Engineer: The target is the toxin component of a toxin-antitoxin system from Actinomycetes.
Target sequence: MLTKVNKVEVKESAYKHGVSTIDLLHAVNTPIDVFPMDGYRIVIGAGTDGTLLEIGIRNQVIFHAMKARPKYLRRKR
Starting nanobody, numbered sequentially along its chain: QVQLQESGGGLVQAGGSLRLSCKASGITVSRYEMTWYRQAPGKERELVALIDWYGSTLTVDSVKGRFTISRDNVQNTVYLEMNNLKPEDTAVYYCNAQPRYSPEQYWGQGTQVTVSS

The predicted pose of the binder on its target:
């Protein structure tokens, strides 16, 4: 089931890790970093309380949302 | 067994008001992200308003200032107060419950809102 908020659709799978719709939308609308992948991208952004989230997006559909894992928070030297 | 029962729909003239109710059993509404959706004939189902487990609310632009979501934890019920109704608000309105740590959602059967010009 797809949930459409503005121009962004959210799959049910995005809700497995306890991120609310308000927080995931805040993160994608205020991106800090974006990691291109094979056929999708990972957006790093903050939820409303400042927690860094990783958001998986494929073809305008959010399919994944959780606390950002360390691999997305490391900086190049 | 989770059940969501919508009520409060009906026929109203443009400019009128309605309050929809979503009475829940088998869950505690304050622990869920509760959302109102609507679907008009020939259109995709769209989000209208939600209240998350923190009590924060989101209302889509097309109804902002006219619709207000709220919940009553004692009655285990979520409301959608709809003011200044317009013919484009005509739709079946659905209540949805999204658990915090699961992709499985629960849906009500819907309540018809019809706004005449």
């Amino acid at each position: 089931m797809l949930t459409k908020v503005n121009k962004v659709e959210v799959k049910e799978s995005a809700y497995k890790h306890g991120v609310s719709t308000i927080d995931l939308l805040h993160a994608v609308n205020t991106p800090i970093d974006v990691f291109p992948m094979d056929g999708y991208r990972i957006v790093i952004g903050a939820g409303t309380d400042g927690t860094l989230l990783e958001i998986g997006i494929r073809n305008q559909v959010i399919f994944h949302a959780m606390k950002a894992r360390p691999k997305y928070l490391r900086r190049k030297r | 067994q989770v059940q969501l029962q919508e009520s409060g729909g009906g026929l109203v003239q443009a400019g009128g008001s309605l309050r929809l109710s979503c009475k829940a059993s088998g869950i505690t509404v304050s622990r869920y992200e509760m959302t109102w959706y609507r679907q008009a004939p020939g259109k995709e189902r769209e989000l209208v308003a939600l209240i998350d487990w923190y009590g924060s609310t989101l209302t889509v632009d097309s109804v902002k200032g006219r619709f207000t979501i709220s919940r009553d934890n004692v009655q285990n019920t979520v409301y959608l107060e709809m003011n200044n109704l317009k013919p484009e608000d005509t739709a079946v309105y659905y209540c949805n419950a999204q658990p915090r740590y699961s992709p499985e959602q629960y849906w009500g059967q819907g309540t018809q809102v019809t706004v005449s010009s």

Analyst: The structures and binding outcomes we discuss are all computed by a structural model; they are likely, but no experiment has verified them.

Engineer: The first trial is S56K, in CDR2 of the nanobody. Does that substitution raise binding?

Analyst: It doesn't; predicted binding is flat, so the starting design stays the running best. S56 barely reaches the target's I22, while K56 forms a hydrogen bond with the target's T48. Elsewhere, the binder's L47 loses its packing against the target's V5. One plausible reading is that the new polar contact and the lost nonpolar one roughly offset each other.

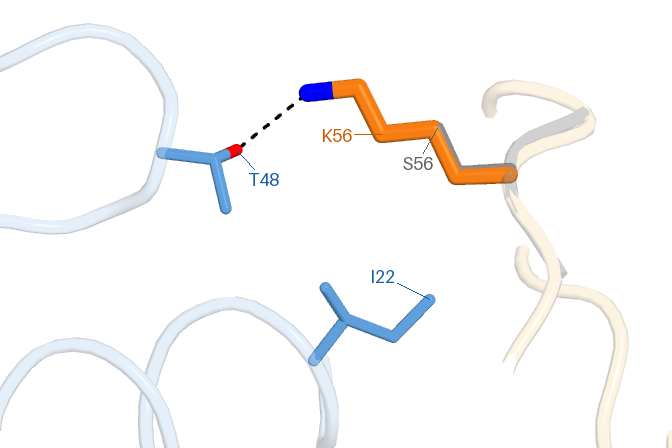
Close-up of S56K, with the old side chain in gray, the new one in orange, and the target's I22 and T48 in blue. Here and below, any dashes link polar atoms that lie close in one sampled model; some don't hold up in repeat predictions, and the text doesn't count them.

Engineer: Next come two CDR2 substitutions together, L50Y and L58Y. Is the binder a worse one with them than the running best is?

Analyst: Yes, it is predicted to bind far worse, and the starting design stays in place. Originally L50 rests against the target's T21 and I22, and L58 against I22. With both tyrosines, the model cannot settle on how the two proteins dock, so there are no new contacts to trust. Tyrosine is bulkier and more polar than leucine, which may suit the surface around I22 poorly, but the pair cannot be separated.

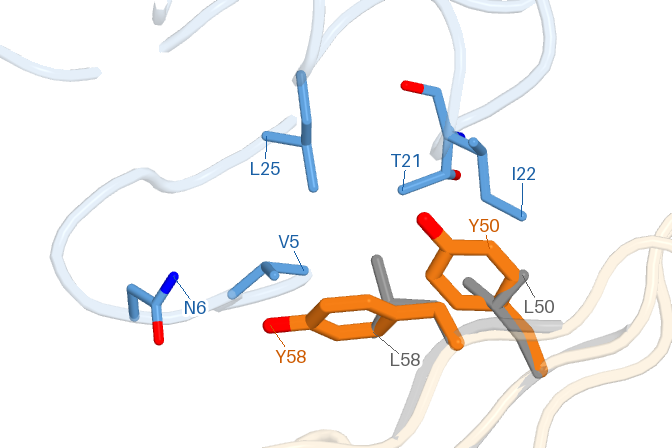
Close-up of L50Y and L58Y, the variant laid onto the earlier design's pose, with the target's V5, N6, T21, I22 and L25.

Engineer: Now L50S and L58V in CDR2, with Y101L in CDR3. Would this variant outcompete the running best for the target?

Analyst: No, plausibly it would lose by a wide margin, so nothing is carried forward. L50 and L58 supply the nonpolar contacts with I22, and the binder's Y101 packs against the target's H17 and G18. The predicted complex is again too uncertain to show what replaces them. S50 is small and polar, so lost nonpolar contact is a possible cause, though three changes at once leave the blame unassigned.

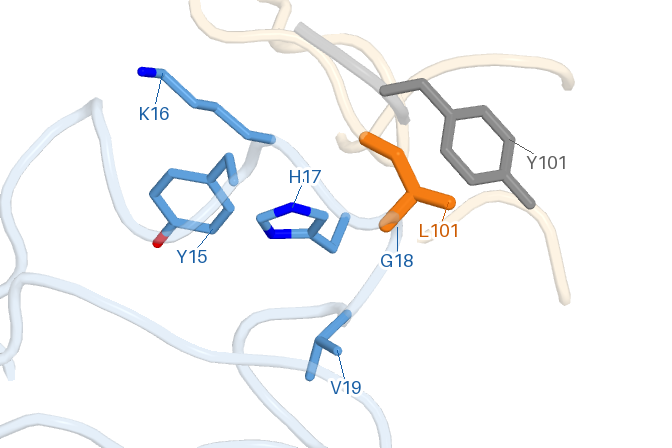
Close-up of Y101L from the triple variant, laid onto the earlier design's pose, with the target's Y15, K16, H17, G18 and V19.

Engineer: Then take Y101L alone. With it, does the binder become less sticky toward the target?

Analyst: Yes, much less sticky, by prediction, and the starting design remains the running best. This time the complex is readable: L101 still packs against H17 and G18, and the binder's E44 even gains a salt bridge with the target's K4. The listed contacts therefore don't explain the drop. Leucine lacks tyrosine's aromatic ring and hydroxyl, and that loss may matter here. What the trial does isolate is that Y101L is costly without any help from changes at 50 or 58.

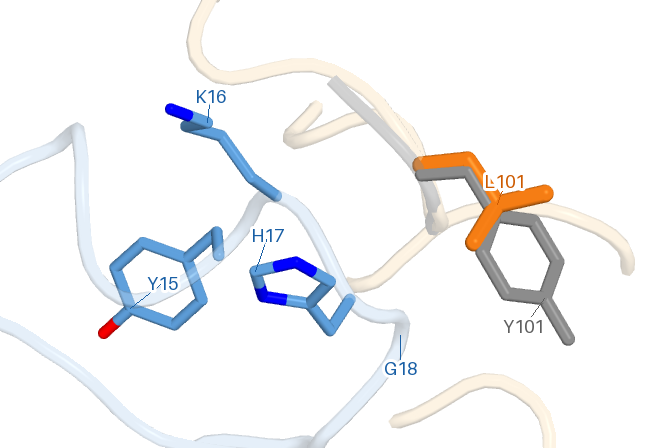
Close-up of Y101L, with the target's Y15, K16, H17 and G18.

Engineer: The next set is S56G and L58W in CDR2, plus R100F in CDR3. Is it correct to say that this variant outperforms the running best?

Analyst: Incorrect; it is predicted to underperform badly, and it is dropped. S56 does little beforehand, L58 covers I22, and R100 packs on the target's G18 while sharing a backbone-to-backbone hydrogen bond with it. No dependable arrangement emerges for the variant. R100F removes a positive charge and L58W adds bulk; either could contribute, but neither can be singled out.

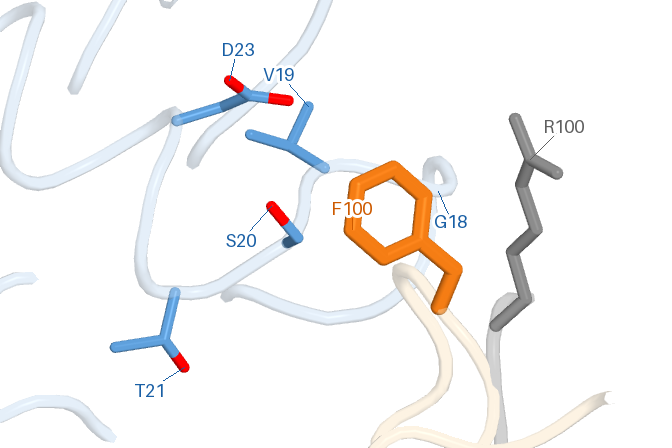
Close-up of R100F, the variant laid onto the earlier design's pose, with the target's G18, V19, S20, T21 and D23.

Engineer: Two CDR2 substitutions follow, D52S and Y54R. Do they raise binding?

Analyst: They do, by prediction, and both are carried forward. D52 packs on the target's S20 and hydrogen-bonds to it; S52 instead packs on I22. Y54 only grazes the target's D23, and R54 holds no steady contact at all. L58 also gives up its packing on I22, so the contact list alone doesn't account for the gain. Replacing a negative side chain and adding a positive one may suit a region containing the acidic D23, but the two effects remain entangled.

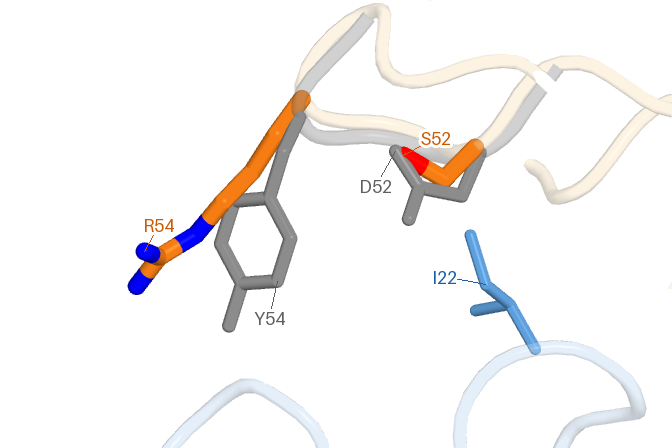
Close-up of D52S and Y54R, the old binder laid onto the new pose, with the target's I22.

Engineer: On that new running best, Q105R changes one CDR3 residue. Is the binder a worse one afterwards?

Analyst: No, it is predicted to bind better, and R105 joins the running best. Q105 has only a marginal contact with the target's Y15. R105 packs on Y15 and forms a salt bridge with the target's E12, while the binder's Q98 gains a hydrogen bond to the backbone of V19. The likely reason is charge: a positive side chain now meets a negative one.

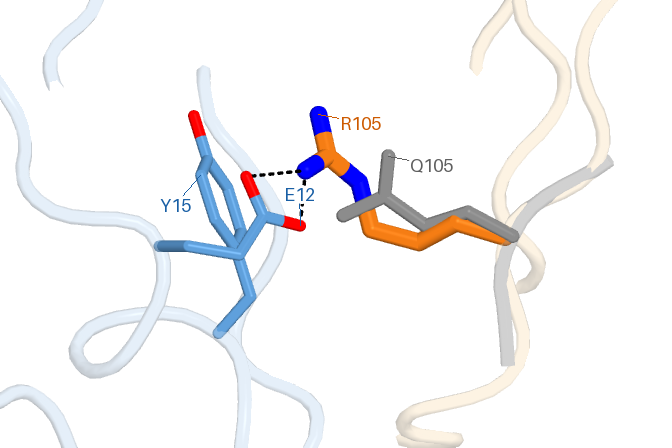
Close-up of Q105R, with the target's E12 and Y15.

Engineer: Now E33A in CDR1 and R100Y in CDR3. Would this variant outcompete the running best?

Analyst: No, plausibly it would lose heavily, and the running best stands. In it, E33 hydrogen-bonds to S20 and T21, and to the backbone of T21 and I22, while packing on all three. R100 forms salt bridges with the target's D23 and D49. The model finds no reliable docking for the variant. Alanine cannot replace E33's side-chain hydrogen bonds, and tyrosine lacks arginine's positive charge, so both losses are plausible causes that this trial cannot rank.

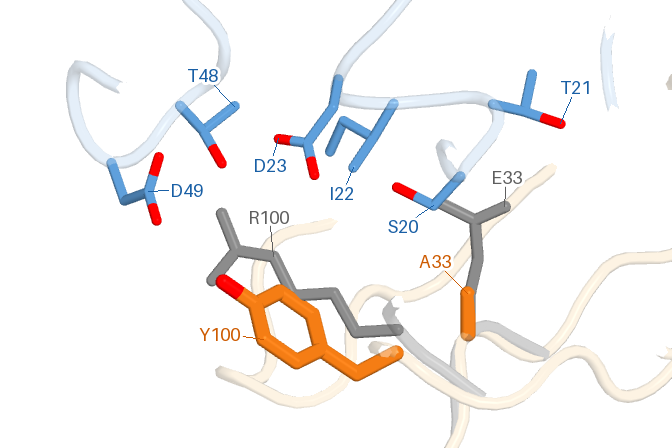
Close-up of E33A and R100Y, the variant laid onto the earlier design's pose, with the target's S20, T21, I22, D23, T48 and D49.

Engineer: Three CDR3 substitutions come next: Q98F, Y101N and R105Q. Does the binder become less sticky?

Analyst: Yes, less sticky, by prediction, so all three are left out. F98 packs more widely than Q98, touching Y15, G18, V19 and S20, but gives up the hydrogen bond to V19's backbone. N101 keeps the backbone-to-backbone hydrogen bond with G18. Q105 trades the salt bridge with E12 for a hydrogen bond and no longer packs on Y15. Losing the charge pairing at E12 probably hurts, consistent with the gain from Q105R; the shares of F98 and N101 are unknown.

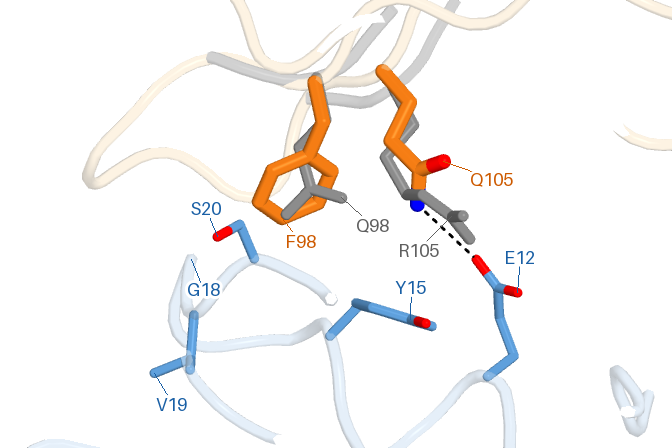
Close-up of Q98F and R105Q, with the target's E12, Y15, G18, V19 and S20.

Engineer: The next trial joins S56T in CDR2 with P99K and S102I in CDR3. Does this variant outperform the running best?

Analyst: Correct, it is predicted to outperform it, and all three substitutions are kept. S56 scarcely meets I22, whereas T56 packs on it. Positions 99 and 102 sit at the edge of G18 both before and after, so K99 and I102 show no clear contact gain. Q98 moves its hydrogen bond from V19's backbone to G18's, and Y101 now packs on V19. Threonine's extra methyl group may help against I22, but the group's gain can't be credited to it alone.

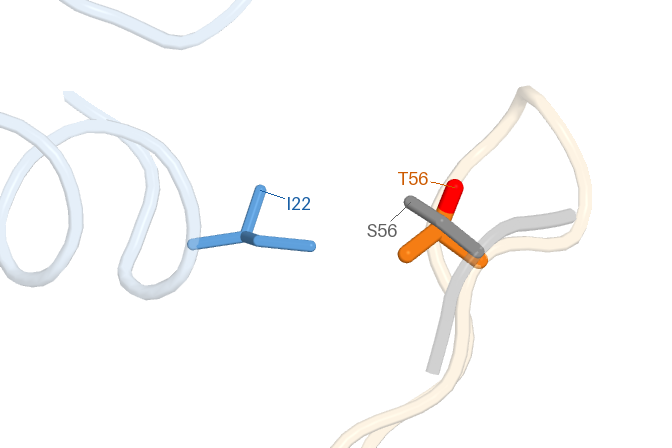
Close-up of S56T, with the target's I22.

Engineer: With those carried forward, consider L50F in CDR2 and R105K in CDR3. Do they raise binding?

Analyst: They don't; predicted binding drops sharply, and the running best is unchanged. F50 packs on S20 and I22 but loses T21, where E33 also loses its packing and hydrogen bonds. K105 keeps the salt bridge with E12 but not the packing on Y15. New contacts from L47 to T21 and from Y101 to T51 don't compensate. The larger phenylalanine may disturb E33's contacts, though R105K is a possible contributor too.

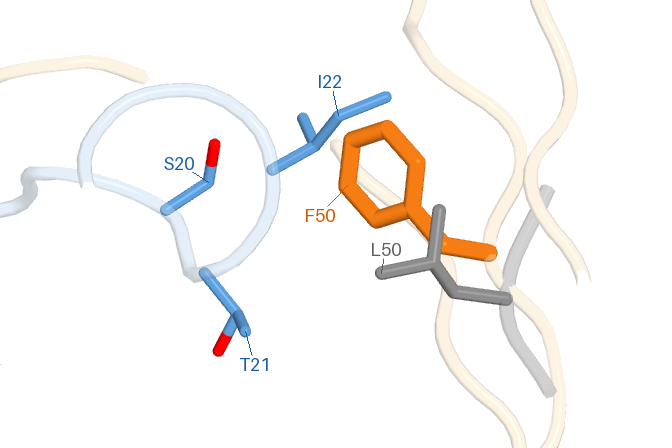
Close-up of L50F, with the target's S20, T21 and I22.

Engineer: R105Y is tried alone. Is the binder a worse one with it?

Analyst: Yes, it is predicted to be far worse, and R105 stays. Y105 only skims E12 and Y15, where R105 has a salt bridge and firm packing. Q98 also loses its hydrogen bond to G18's backbone. E33, Q98 and Y101 pick up packing on I22, S20 and T51 respectively, yet the prediction still falls. Tyrosine carries no positive charge to pair with E12, which is the likeliest reason.

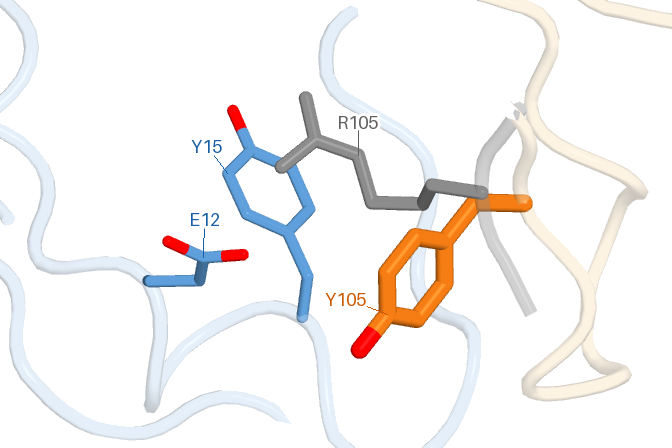
Close-up of R105Y, with the target's E12 and Y15.

Engineer: Now T56I in CDR2 with R100M and Y101F in CDR3. Would that variant outcompete the running best?

Analyst: No, plausibly it would lose, so none of the three is adopted. I56 packs on I22 just as T56 does. F101 keeps its backbone link to G18 and its packing on V19 and K67, adding T51 and L53. M100, however, packs only on D23, replacing R100's salt bridges with D23 and D49 and its hydrogen bond to T48. Putting an uncharged side chain beside two acids is the most plausible cost, but it isn't isolated.

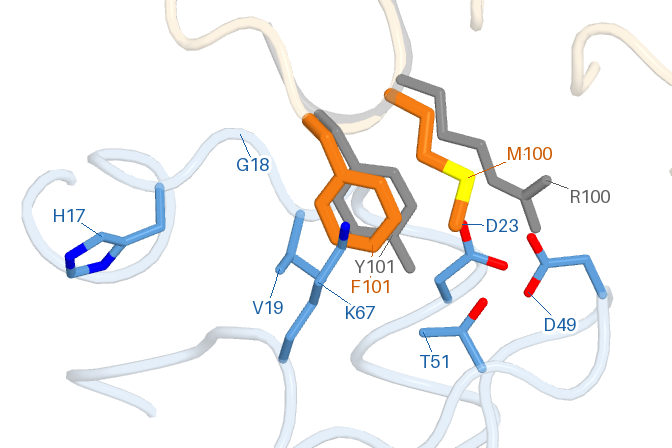
Close-up of R100M and Y101F, with the target's H17, G18, V19, D23, D49, T51 and K67.

Engineer: Next are E33S in CDR1 and W53D in CDR2. Does the binder become less sticky?

Analyst: Yes, less sticky, by prediction, and both originals are retained. E33 packs on S20 and T21 and hydrogen-bonds to T21 and to the backbone of T21 and I22; S33 is left with a faint touch on S20. W53 packs on S20, while D53 has no lasting contact. Shorter, smaller side chains probably leave this patch poorly covered, but the two losses can't be weighed separately.

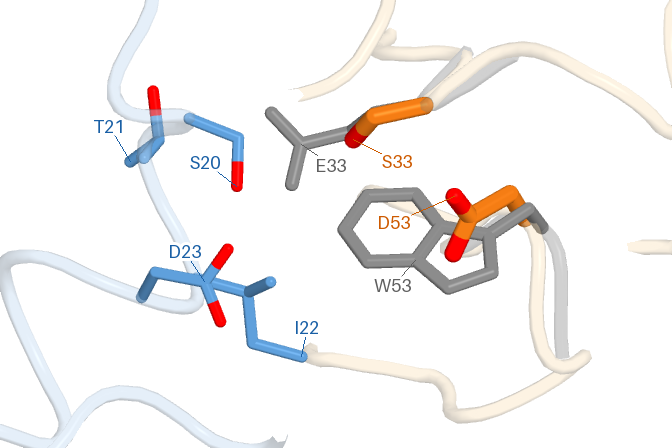
Close-up of E33S and W53D, with the target's S20, T21, I22 and D23.

Engineer: R105N is another single substitution in CDR3. Does it outperform the running best?

Analyst: Incorrect; it is predicted to underperform by a large margin, and R105 is kept. N105 just brushes E12, losing both the salt bridge and the packing on Y15. Q98's hydrogen bond to G18's backbone goes as well, despite new contacts from E33 to S20, L47 to T21 and Y101 to T51. Asparagine is shorter than arginine and uncharged, which plausibly explains the loss.

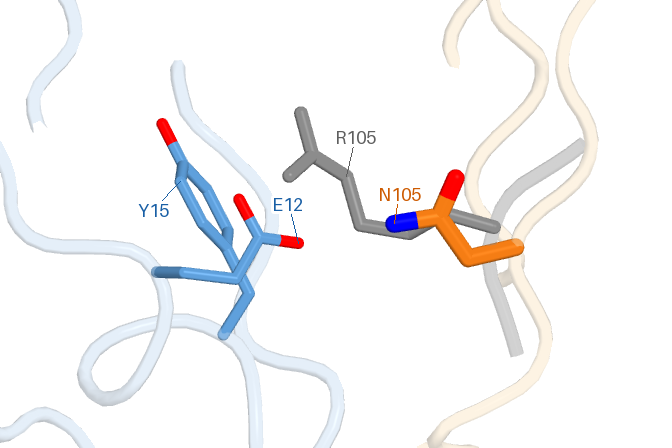
Close-up of R105N, with the target's E12 and Y15.

Engineer: Take S52K in CDR2 with Y101R and I102N in CDR3. Does this set raise binding?

Analyst: It doesn't; it is predicted to lower it greatly, and the running best holds. S52 packs on I22, Y101 packs on V19 and K67, and I102 hardly meets G18. The variant's docking can't be predicted with confidence. R101 would place positive charge near the target's positive K67, a possible source of repulsion, but the three changes can't be told apart.

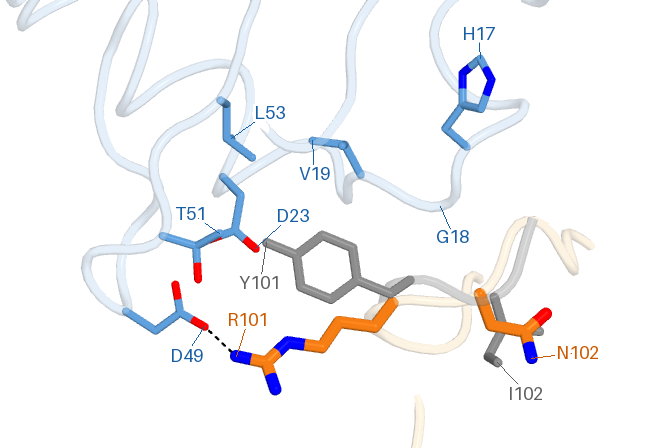
Close-up of Y101R and I102N, with the target's H17, G18, V19, D23, D49, T51 and L53.

Engineer: And R100L with R105Y, both in CDR3: is the binder a worse one for them?

Analyst: Yes, it is predicted to be much worse, so neither is carried forward. The running best has R100 bridging to D23 and D49 and R105 bridging to E12; the variant yields no trustworthy complex. Both substitutions remove positive charge that faces acids. R105Y is already very costly alone, so the added effect of R100L remains unknown.

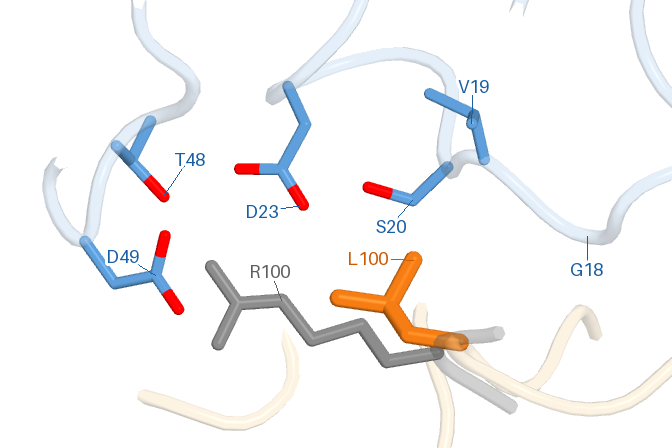
Close-up of R100L, the variant laid onto the earlier design's pose, with the target's G18, V19, S20, D23, T48 and D49.

Engineer: That was the last trial. Which design is the overall best?

Analyst: The one carrying D52S, Y54R, S56T, P99K, S102I and Q105R. It is predicted to bind far better than the start, with a confidently modelled interface.
Overall best sequence: QVQLQESGGGLVQAGGSLRLSCKASGITVSRYEMTWYRQAPGKERELVALISWRGTTLTVDSVKGRFTISRDNVQNTVYLEMNNLKPEDTAVYYCNAQKRYIPERYWGQGTQVTVSS

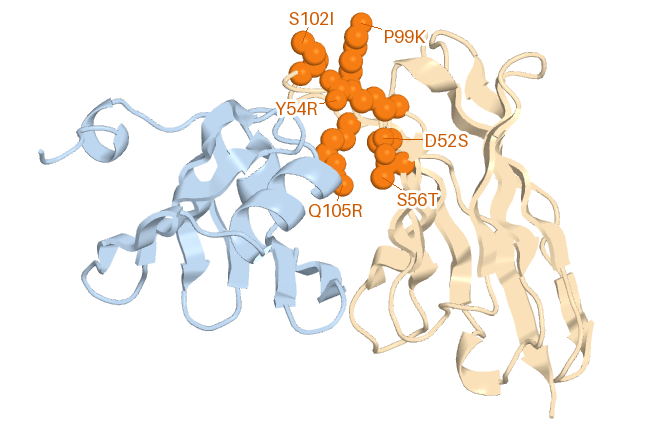
The whole final complex, with the target in pale blue, the binder in pale orange, and the side chains that differ from the start as orange spheres.

Engineer: So what does this target want from a binder?

Analyst: The predictions favor positive charge facing its acids. The clearest case is binder position 105, where arginine pairs with E12: glutamine is weaker, and tyrosine or asparagine alone is far worse. Lysine keeps the salt bridge but was tried only alongside L50F, so its merit is open. At 100, arginine suits D23 and D49; every variant replacing it loses, though always in company.

Around T21 and I22, the predictions favor leucine at 50 and 58 and glutamate at 33, again with no replacement tested alone. Serine at 52 and threonine at 56 belong to improving sets, so their individual value is uncertain. At 101, keep tyrosine: leucine alone is very costly, even with its packing preserved.

What to avoid, then, is giving up the charge pairing at E12, and, with less certainty, uncharged residues at 100 or bulkier ones at 50. Extra contacts elsewhere don't reliably make up for such losses.